# Substitutions in a nanobody against a bacterial nucleotidyltransferase

The target was a nucleotidyltransferase from a Bacteroidota bacterium, and the binder was a nanobody. Each chain is numbered sequentially from its first residue.

Target sequence: MNKYILNTLLEELPHLRQKFNVEELGIFGSGLNVPLDKANDLDFFIKFKRPVGLKYFELIDYLEKIFNKKVDVITPEGLKSIKNKTIKDNISNSILYVN

Starting nanobody: EVQLQASGGGLVQAGGSLRLSCAASRSDFDIFRMGWYRQAPGKQRELVASITIDGFTRYPDSVKGRFAISRDNAENTVYLQMNSLKPEDTAVYYCNTRLFRSPDFWGQGTQVTVSS

This is the structural model for those sequences.
Amino acid sequence: MNKYILNTLLEELPHLRQKFNVEELGIFGSGLNVPLDKANDLDFFIKFKRPVGLKYFELIDYLEKIFNKKVDVITPEGLKSIKNKTIKDNISNSILYVN
Amino acid sequence: EVQLQASGGGLVQAGGSLRLSCAASRSDFDIFRMGWYRQAPGKQRELVASITIDGFTRYPDSVKGRFAISRDNAENTVYLQMNSLKPEDTAVYYCNTRLFRSPDFWGQGTQVTVSS
Repeated sequence: MNKYILNTLLEELPHLRQKFNVEELGIFGSGLNVPLDKANDLDFFIKFKRPVGLKYFELIDYLEKIFNKKVDVITPEGLKSIKNKTIKDNISNSILYVN
Repeated sequence: EVQLQASGGGLVQAGGSLRLSCAASRSDFDIFRMGWYRQAPGKQRELVASITIDGFTRYPDSVKGRFAISRDNAENTVYLQMNSLKPEDTAVYYCNTRLFRSPDFWGQGTQVTVSS
């Protein structure tokens, strides 16, 4: 359920901002449209306040523990680097922001 | 469909090095994540290395510091540099890719054998 994921992320957001320098957080992809038990992977859009460095790997592990699912993260720079404009636009327009 | 061709496996002495490569057959796909997995006889397939479109890499502790993944976006190719090889690294190595909004695609494996 999208509501469960969003509520959980809202509860975690202060910690994510403080420990992992998260400035913006969103979710997209197939995980939004199915119950969490049915989702294979969760896709996050994350903008960092400053370069996250090695904490990037720790963030992935943390999110995977919370949801017990594989997690992929894309940044604004990664999104911008997508060559296929249709894919880039679909992702950009489908991000559900947590704020 | 994306076809993946893994190569570079072989027989090597302990302490040696190998470089695996995996090329995607289609250059017009935006590949979100590329990775290497391995499977020894009687064991489950395990992650060895992955790299995202942002260039972030991920390694399990068993290979961290010894293996390095890199990608060449122009060639849609991922490489796995394996150094300080141990007999425990003996396995079939598989590459995979994840495109946006699709299941993972897997290549055929390449055998790596490390003799003591």

All structures and outcomes reported here were computed from modelled interfaces; none was measured by experiment.

## Phe56Tyr and Thr57Lys

The first design combined Phe56Tyr and Thr57Lys, neighbouring substitutions in the binder's CDR2 loop. The modelled interface was essentially unchanged, and the starting sequence remained the baseline. Neither the old nor the new side chains could be assigned contacts, because the model did not settle on a reliable placement of the nanobody against the target. Tyrosine keeps the aromatic ring of phenylalanine and adds a hydroxyl, whereas lysine brings a long, positively charged chain in place of a small polar one. Without a dependable pose, the effect of either change could not be explained.

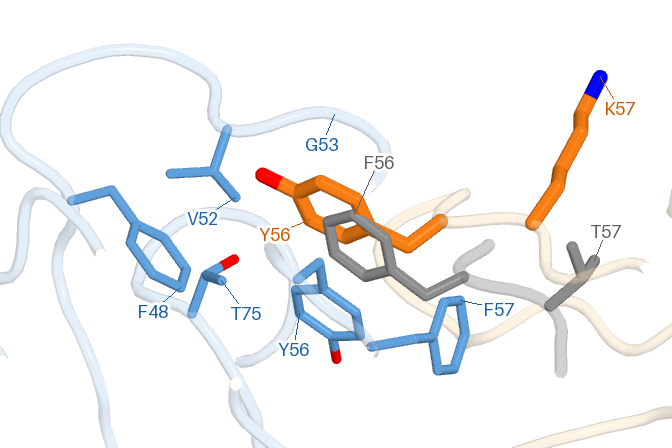
Close-up of Phe56Tyr and Thr57Lys, with the old side chains in gray, the new ones in orange and target residues such as Tyr56 and Phe57 in blue. These views use one predicted model apiece and draw its polar contacts as dashes; a bond that most other predictions lack is treated as absent in the text.

## Asp54Glu and Phe56Lys

The next design carried Asp54Glu and Phe56Lys, both in CDR2 of the binder. It was a poorer predicted binder than the baseline, and neither substitution was kept. Again no trustworthy placement was available before or after the change, so no contact accounts for the result. In chemical terms, Asp54Glu preserved the negative charge on a longer side chain, while Phe56Lys was the more drastic exchange, replacing an aromatic ring with a charged, flexible chain. That loss of aromatic character may have contributed, but the two effects were not separated.

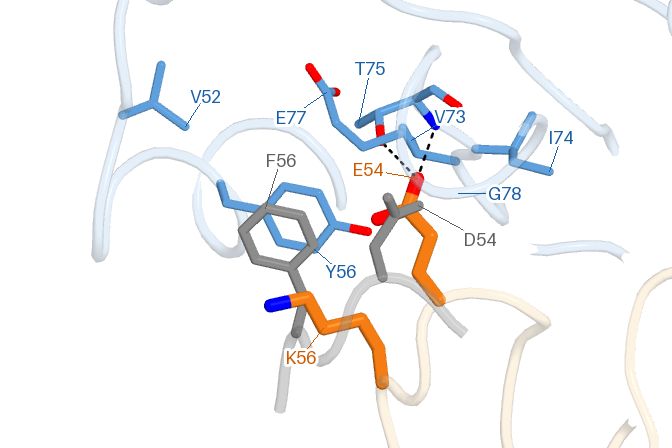
Close-up of Asp54Glu and Phe56Lys in the binder, with target residues including Tyr56, Thr75 and Gly78.

## Phe32Met and Arg101Leu

Phe32Met in CDR1 and Arg101Leu in CDR3 were introduced together. The modelled interface improved, and both substitutions entered the baseline. The nanobody now had a defined placement: binder Met32 lay against target Asp72 and Val73, and binder Leu101 against target Phe28 and Ile91. The earlier contacts of Phe32 and Arg101 are unknown, so a direct comparison is not possible. A plausible reading is that uncharged Leu101 suited its hydrophobic neighbours better than arginine would have, although the share owed to each substitution remains open.

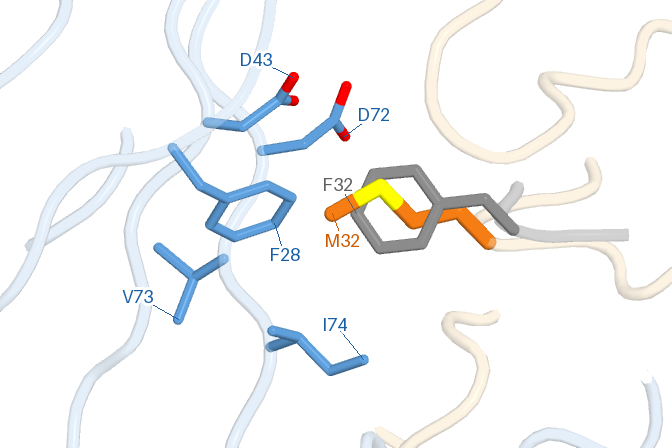
Close-up of Phe32Met in the binder, with target residues including Asp72 and Val73.

## Arg33Met and Leu101Val

Arg33Met in CDR1 was paired with Leu101Val in CDR3. The modelled interface deteriorated sharply, and the baseline stayed as it was. In that baseline, binder Arg33 formed a salt bridge with target Asp72, despite lying close to the like-charged Lys70, while binder Leu101 packed against target Phe28 and Ile91. With both substitutions in place, a reliable pose was lost altogether. Methionine cannot form a salt bridge, which probably hurt beside the acidic Asp72; the shorter valine may also have filled its site less well.

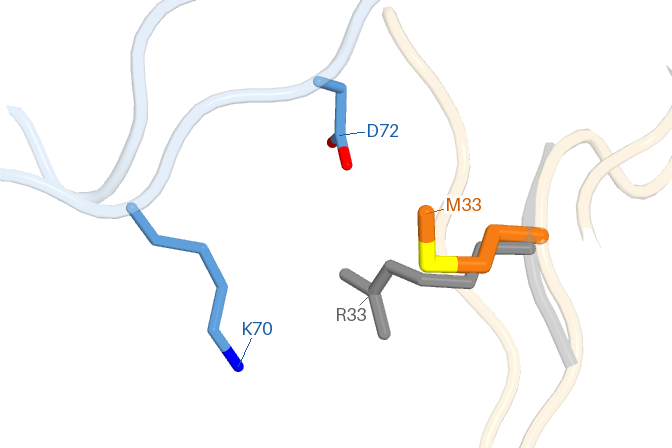
Close-up of Arg33Met in the binder, with target residues Lys70 and Asp72.

## Asp30Ser and Ser50Gly

This design joined Asp30Ser in CDR1 to Ser50Gly in CDR2. It was a far poorer predicted binder, and the baseline was retained. Before the change, binder Asp30 packed against target Ile82 and Lys83, and its side chain hydrogen-bonded to the backbone of target Lys83 and Asn84. Binder Ser50 had no stable contact with the target. Afterwards the placement was no longer reliable. Serine is polar but lacks aspartate's negative charge, a likely disadvantage near Lys83. Glycine at position 50 could have mattered indirectly, so the blame cannot be assigned with certainty.

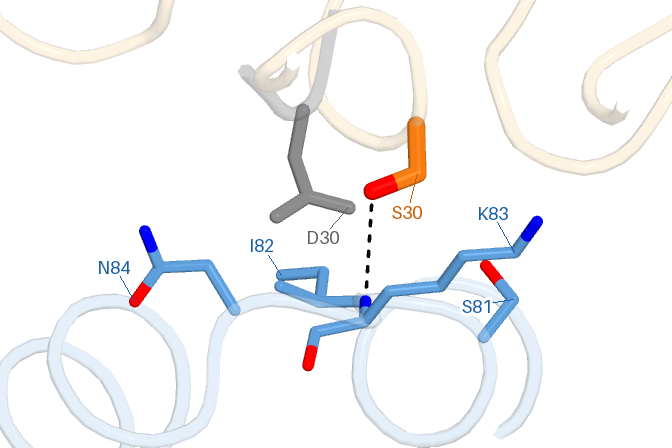
Close-up of Asp30Ser in the binder, with target residues including Ile82, Lys83 and Asn84.

## Phe100Ile and Asp104Glu

Phe100Ile and Asp104Glu, both in CDR3, were tested together. The modelled interface improved greatly, and the baseline took on both substitutions. Binder Phe100 had packed against target Ile74, Ile82, Ile87 and Ile91; the smaller Ile100 made only light contact with the last three. Binder Glu104 retained the salt bridge that Asp104 had formed with target Lys70, and was no longer listed near the like-charged Asp41. Binder Pro103 also gained packing against target Asn40. Relief from the repulsion at Asp41 is one possible reason, but the thinner contacts at position 100 do not by themselves explain so large a gain.

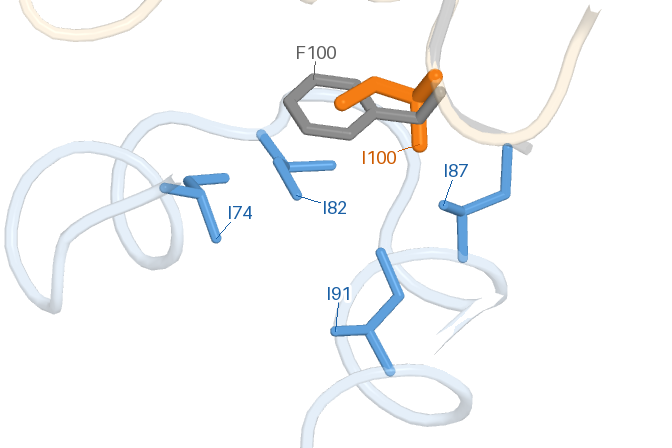
Close-up of Phe100Ile in the binder, with target residues Ile74, Ile82, Ile87 and Ile91.

## Ile53Leu and Arg58Ser

Two CDR2 residues were changed here, through Ile53Leu and Arg58Ser. The result was a far poorer predicted binder, and neither change was adopted. Binder Leu53 kept the packing of Ile53 on target Ile74 and added contacts with Gly78 and Ile82, so its neighbourhood did not look depleted. Binder Ser58 still touched target Phe57 but lost arginine's salt bridge with Asp61, and binder Pro103 lost its contact with Asn40. The much smaller side chain at position 58 may have weakened this edge of the interface, though the pairing leaves that unproven.

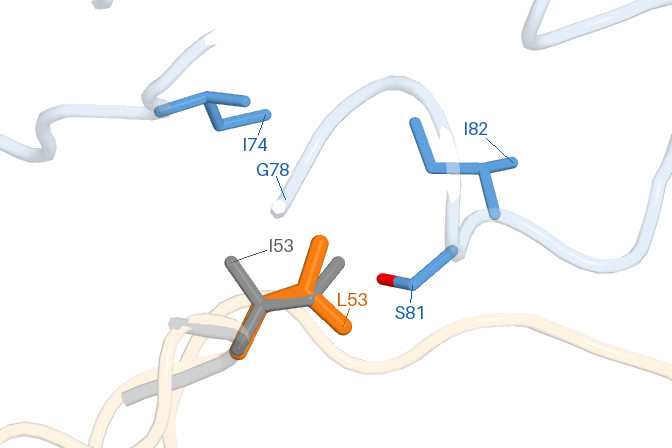
Close-up of Ile53Leu in the binder, with target residues including Ile74, Gly78 and Ile82.

## Thr52Pro and Thr57Arg

Thr52Pro and Thr57Arg also fell within CDR2. Together they caused a severe deterioration of the modelled interface, leaving the baseline unchanged. Binder Thr52 had packed against target Tyr56 and Phe57, while binder Thr57 had only grazed Phe57. Neither replacement had a dependable position in the new model. Proline restricts the backbone more than threonine does, and this may have disturbed the loop. The effect of the larger, charged Arg57 could not be judged separately.

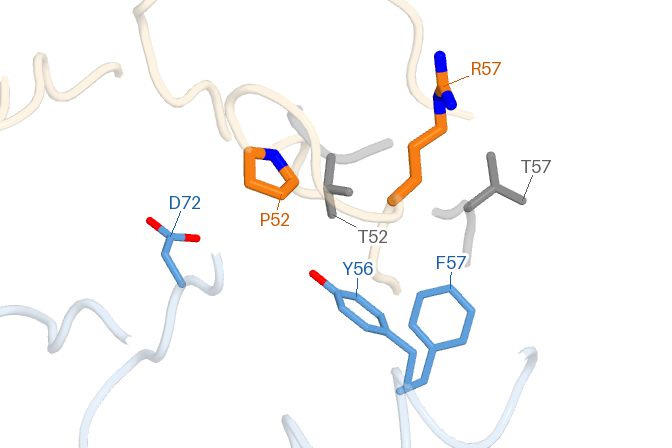
Close-up of Thr52Pro and Thr57Arg in the binder, with target residues Tyr56, Phe57 and Asp72.

## Met32Ile and Phe56Tyr

Met32Ile in CDR1 was combined with Phe56Tyr in CDR2. The predicted interface was about as good as before, and the baseline kept Met32 and Phe56. The contacts were equally steady: Ile32 packed against target Asp72 as Met32 had, and Tyr56 of the binder stayed against Val52, Tyr56 and Phe57 of the target. Binder Ile53 additionally reached Gly78. Both substitutions preserved the general character of the side chain, hydrophobic at position 32 and aromatic at position 56, which probably explains the small effect.

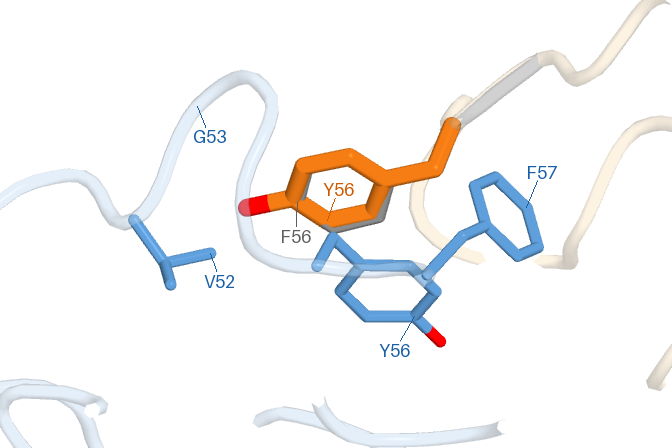
Close-up of Phe56Tyr in the binder, with target residues Val52, Gly53, Tyr56 and Phe57.

## Arg33Asn and Asp54Ala

In this design Arg33Asn altered CDR1 and Asp54Ala altered CDR2. It was a far poorer predicted binder, so both original residues stayed in the baseline. Binder Arg33 had formed salt bridges with target Asp41 and Asp72, again close to Lys70. The side chain of binder Asp54 had hydrogen-bonded to Thr75 and to the backbone of Thr75 and Gly78, while also packing against Thr75. No reliable pose survived the double change. Asparagine has no charge to pair with the two aspartates, and alanine cannot replace aspartate's side-chain hydrogen bonds; either loss, or both, could account for the outcome.

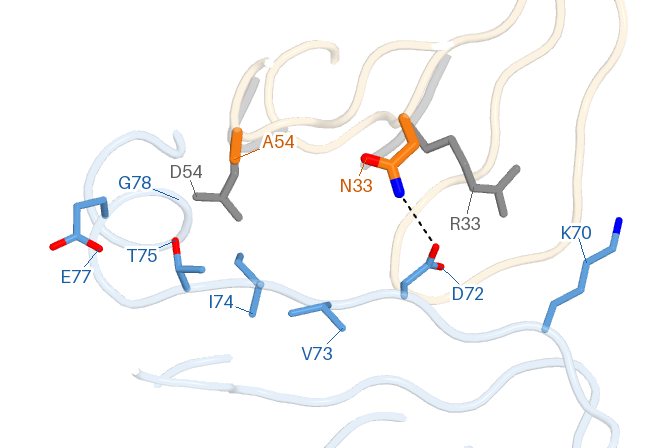
Close-up of Asp54Ala and Arg33Asn in the binder, with target residues including Asp72, Thr75 and Gly78.

## Phe29Leu and Arg58Tyr

Phe29Leu in CDR1 accompanied Arg58Tyr in CDR2. The modelled interface held its level, without a gain that would change the baseline. Binder Leu29 brushed target Lys83 just as Phe29 had. Binder Tyr58 still packed against target Phe57 but gave up the salt bridge with Asp61. Elsewhere, binder Ile53 gained contact with Gly78 and binder Pro103 lost Asn40. The large aromatic side chain of Tyr58 may have offset the missing charge, which suggests that the bridge to Asp61 was not indispensable.

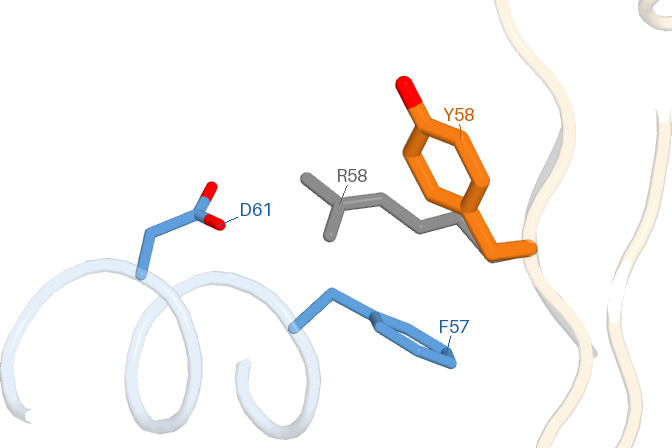
Close-up of Arg58Tyr in the binder, with target residues Phe57 and Asp61.

## Phe56Met and Arg98His

Phe56Met in CDR2 was tested with Arg98His in CDR3. The modelled interface became far worse, and the baseline was left alone. Binder Met56 still packed against target Tyr56 and Phe57, exchanging Val52 for Gly53. The change at position 98 was more marked: arginine's salt bridges with target Asp41, Asp43 and Asp72 gave way to hydrogen bonds with Asp41 and Asp72. Binder Arg33 also lost its salt bridge with Asp41. Weaker charge pairing with this acidic cluster is a likely contributor, although the loss of the aromatic ring at position 56 cannot be excluded.

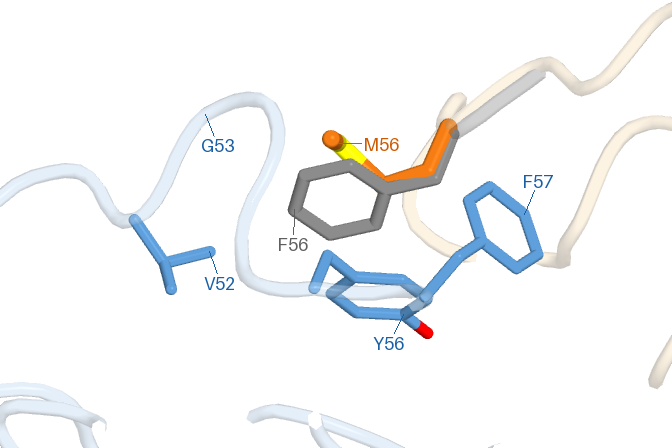
Close-up of Phe56Met in the binder, with target residues Val52, Gly53, Tyr56 and Phe57.

## Phe29Leu and Thr52Asn

Phe29Leu returned, this time beside Thr52Asn in CDR2. This was a better predicted binder, and both substitutions joined the baseline. Leu29 again made only slight contact with target Lys83. Binder Asn52 replaced threonine's packing on target Tyr56 and Phe57 with side-chain hydrogen bonds to Tyr56 and to the backbone of Val73. Binder Met32 gained packing on Ile74, framework residue Tyr37 gained a hydrogen bond to Lys70, and Phe56 shifted from Phe57 toward Thr75. Arg58 lost its salt bridge with Asp61. The polar amide of Asn52 probably helped, but its effect was not isolated from that of Leu29.

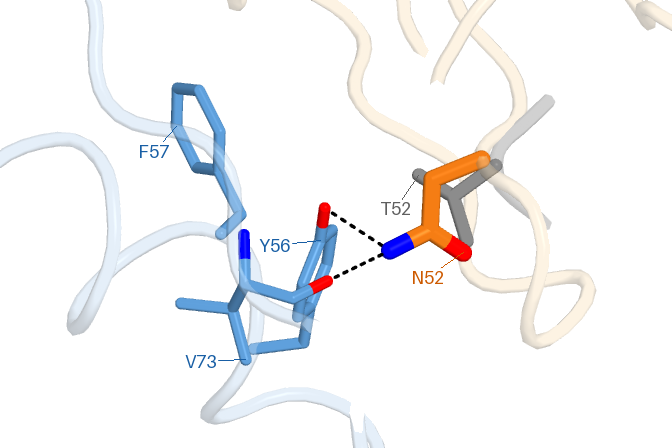
Close-up of Thr52Asn in the binder, with target residues Tyr56, Phe57 and Val73.

## Met32His and Arg98His

Histidine was placed at two binder positions through Met32His in CDR1 and Arg98His in CDR3. The predicted interface suffered a large loss, and neither histidine was retained. His32 kept contact with target Asp72 but not with Ile74. His98 only grazed Asp41, where Arg98 had packed against it and formed salt bridges with Asp41, Asp43 and Asp72. Binder Arg58 regained its bridge to Asp61, which evidently did not compensate. Histidine is smaller than arginine and largely uncharged at neutral pH, so it was probably a poor substitute among these aspartates.

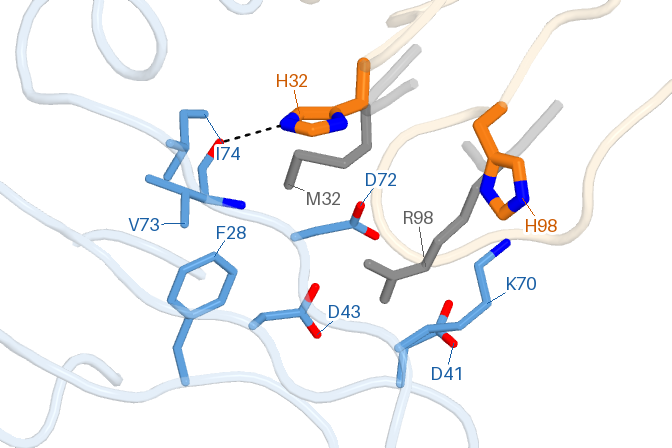
Close-up of Met32His and Arg98His in the binder, with target residues including Asp41, Asp43, Asp72 and Ile74.

## Thr57Ile and Leu101Asn

Thr57Ile in CDR2 and Leu101Asn in CDR3 formed the next pair. The design was a poorer predicted binder, and the baseline did not change. Position 57 remained marginal, its slight contact moving from target Tyr56 to Phe57. Binder Leu101 had packed against target Phe28 and Ile91; Asn101 made only faint contacts with Gly29, Ser30, Asp43 and Ile87. Binder Asn52 also lost its hydrogen bond to the backbone of Val73. A polar side chain was probably less suited than leucine to the hydrophobic surface at Phe28 and Ile91.

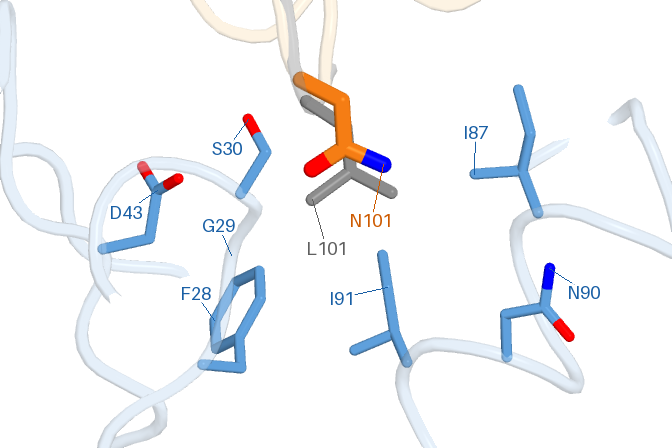
Close-up of Leu101Asn in the binder, with target residues including Phe28, Gly29, Ile87 and Ile91.

## Arg33Lys and Asn52Leu

Arg33Lys in CDR1 was joined by Asn52Leu in CDR2. The modelled interface deteriorated strongly, and both substitutions were set aside. Binder Lys33 kept a salt bridge with target Asp72 but lost the one with Asp41. Binder Leu52 packed against target Tyr56 and Phe57, giving up asparagine's hydrogen bonds to Tyr56 and the backbone of Val73. Binder Tyr37 lost its hydrogen bond to Lys70 as well. Retaining a positive charge at position 33 was therefore not enough in this combination, and the loss of polar contacts at position 52 may have added to the damage.

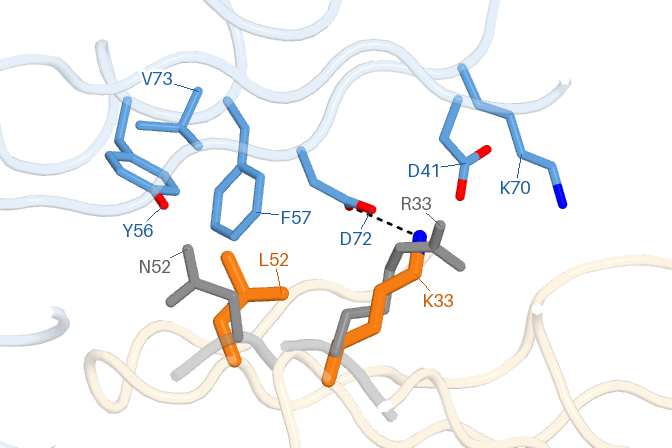
Close-up of Arg33Lys and Asn52Leu in the binder, with target residues including Asp41, Tyr56, Asp72 and Val73.

## Leu29Glu and Met32Asn

Two CDR1 positions were altered by Leu29Glu and Met32Asn. The outcome was a far poorer predicted binder, and the baseline kept Leu29 and Met32. Despite its negative charge, binder Glu29 made no more than the same slight contact with target Lys83. Binder Met32 had packed against Asp72 and Ile74, whereas Asn32 only skimmed Asp72 and Val73. The shorter, polar asparagine probably filled this site poorly, though an unfavourable effect of Glu29 remains possible.

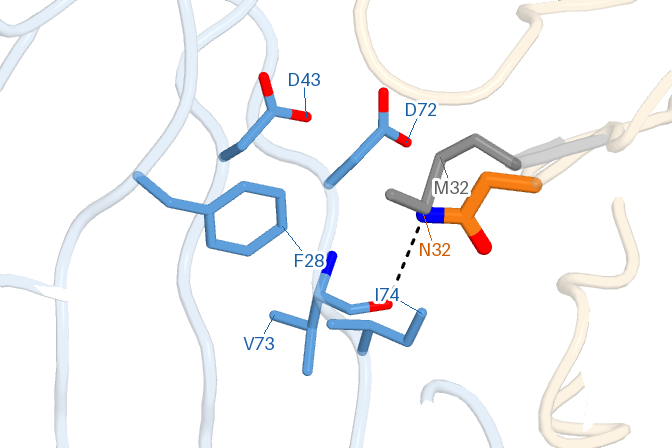
Close-up of Met32Asn in the binder, with target residues including Asp72, Val73 and Ile74.

## Asp30Asn and Asp54Lys

Asp30Asn in CDR1 and Asp54Lys in CDR2 each removed a negative charge from the binder. The modelled interface was far worse, and neither was accepted. Asn30 touched target Ile82, Lys83 and Ile87 only lightly and lost aspartate's hydrogen bonds to the backbone of Lys83 and Asn84. Lys54 packed against target Tyr56 but lost every contact Asp54 had made with Thr75 and Gly78. Binder Asn52 lost its hydrogen bonds too. The missing negative charges probably mattered, but the damage cannot be divided between the two positions.

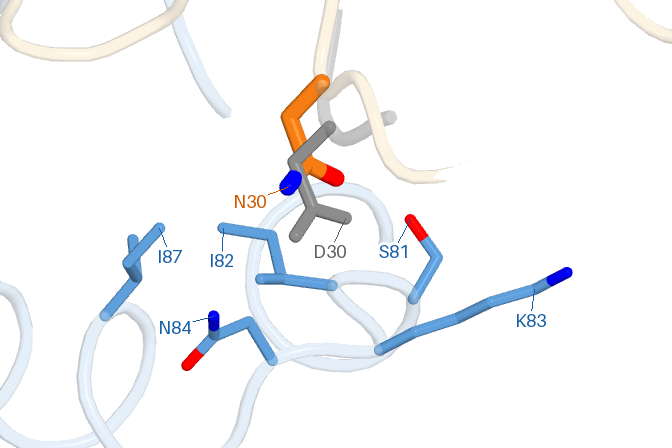
Close-up of Asp30Asn in the binder, with target residues including Ile82, Lys83, Asn84 and Ile87.

## Asp30Pro and Leu101Phe

Asp30Pro in CDR1 was combined with Leu101Phe in CDR3. This was a poorer predicted binder, and the baseline again stood. Pro30 packed against target Ile82 and Ile87 but lost the contact with Lys83 and the hydrogen bonds to the backbone of Lys83 and Asn84. Phe101 kept Ile91 and exchanged Phe28 for Gly29. Binder Asn52 also lost its hydrogen bond to the backbone of Val73. Proline offers no side-chain polar group to replace aspartate's, a probable handicap here, while the bulkier Phe101 brought no evident benefit.

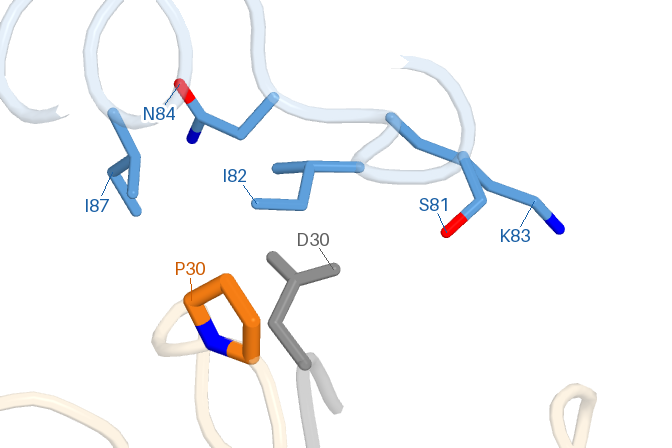
Close-up of Asp30Pro in the binder, with target residues including Ile82, Lys83, Asn84 and Ile87.

## The best design

The best design was the baseline that combined Phe29Leu, Phe32Met, Thr52Asn, Phe100Ile, Arg101Leu and Asp104Glu. It was a far better predicted binder than the starting nanobody, and its modelled placement was a confident one.

Best nanobody: EVQLQASGGGLVQAGGSLRLSCAASRSDLDIMRMGWYRQAPGKQRELVASINIDGFTRYPDSVKGRFAISRDNAENTVYLQMNSLKPEDTAVYYCNTRLILSPEFWGQGTQVTVSS

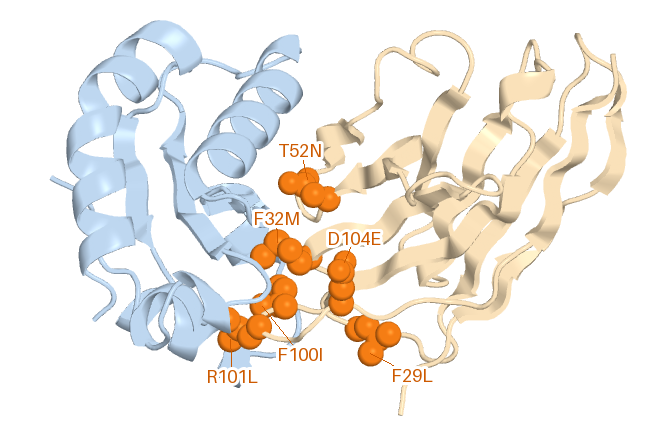
The whole complex, with the target in pale blue, the binder in pale orange and the side chains that differ from the start shown as orange spheres.

## What this target wants from a binder

The predictions favor a binder that meets the target's acidic cluster, Asp41, Asp43 and Asp72, with arginines at positions 33 and 98. Methionine, asparagine and even lysine at 33, and histidine at 98, all accompanied large losses, always alongside a second substitution. Glutamate at 104 suits the neighbouring Lys70, though it was tested only with Phe100Ile.

Aspartates are favored at 30 and 54, where they reach the backbone around Lys83 and Asn84 and around Thr75 and Gly78, respectively. No replacement at either position helped. Asparagine at 52 adds polar contacts with Tyr56 and Val73; proline and leucine there coincided with large losses.

Hydrophobic side chains of the right size are favored elsewhere. Leucine at 101 fits beside Phe28 and Ile91 better, as far as the paired tests show, than valine, asparagine or phenylalanine. Methionine at 32 can apparently give way to isoleucine, but not to histidine or asparagine. Isoleucine at 100 was part of a large gain that its light contacts do not explain.

Position 56 seems to want an aromatic ring: tyrosine was tolerated twice, while designs with lysine or methionine were poorer. Position 58 appears to need a sizeable side chain more than a particular charge, since tyrosine was tolerated but serine coincided with a large loss. Positions 29 and 57 make little contact and offer less to gain. The main things to avoid are removing the charges at 30, 33, 54 and 98, and placing polar residues at 32 or 101.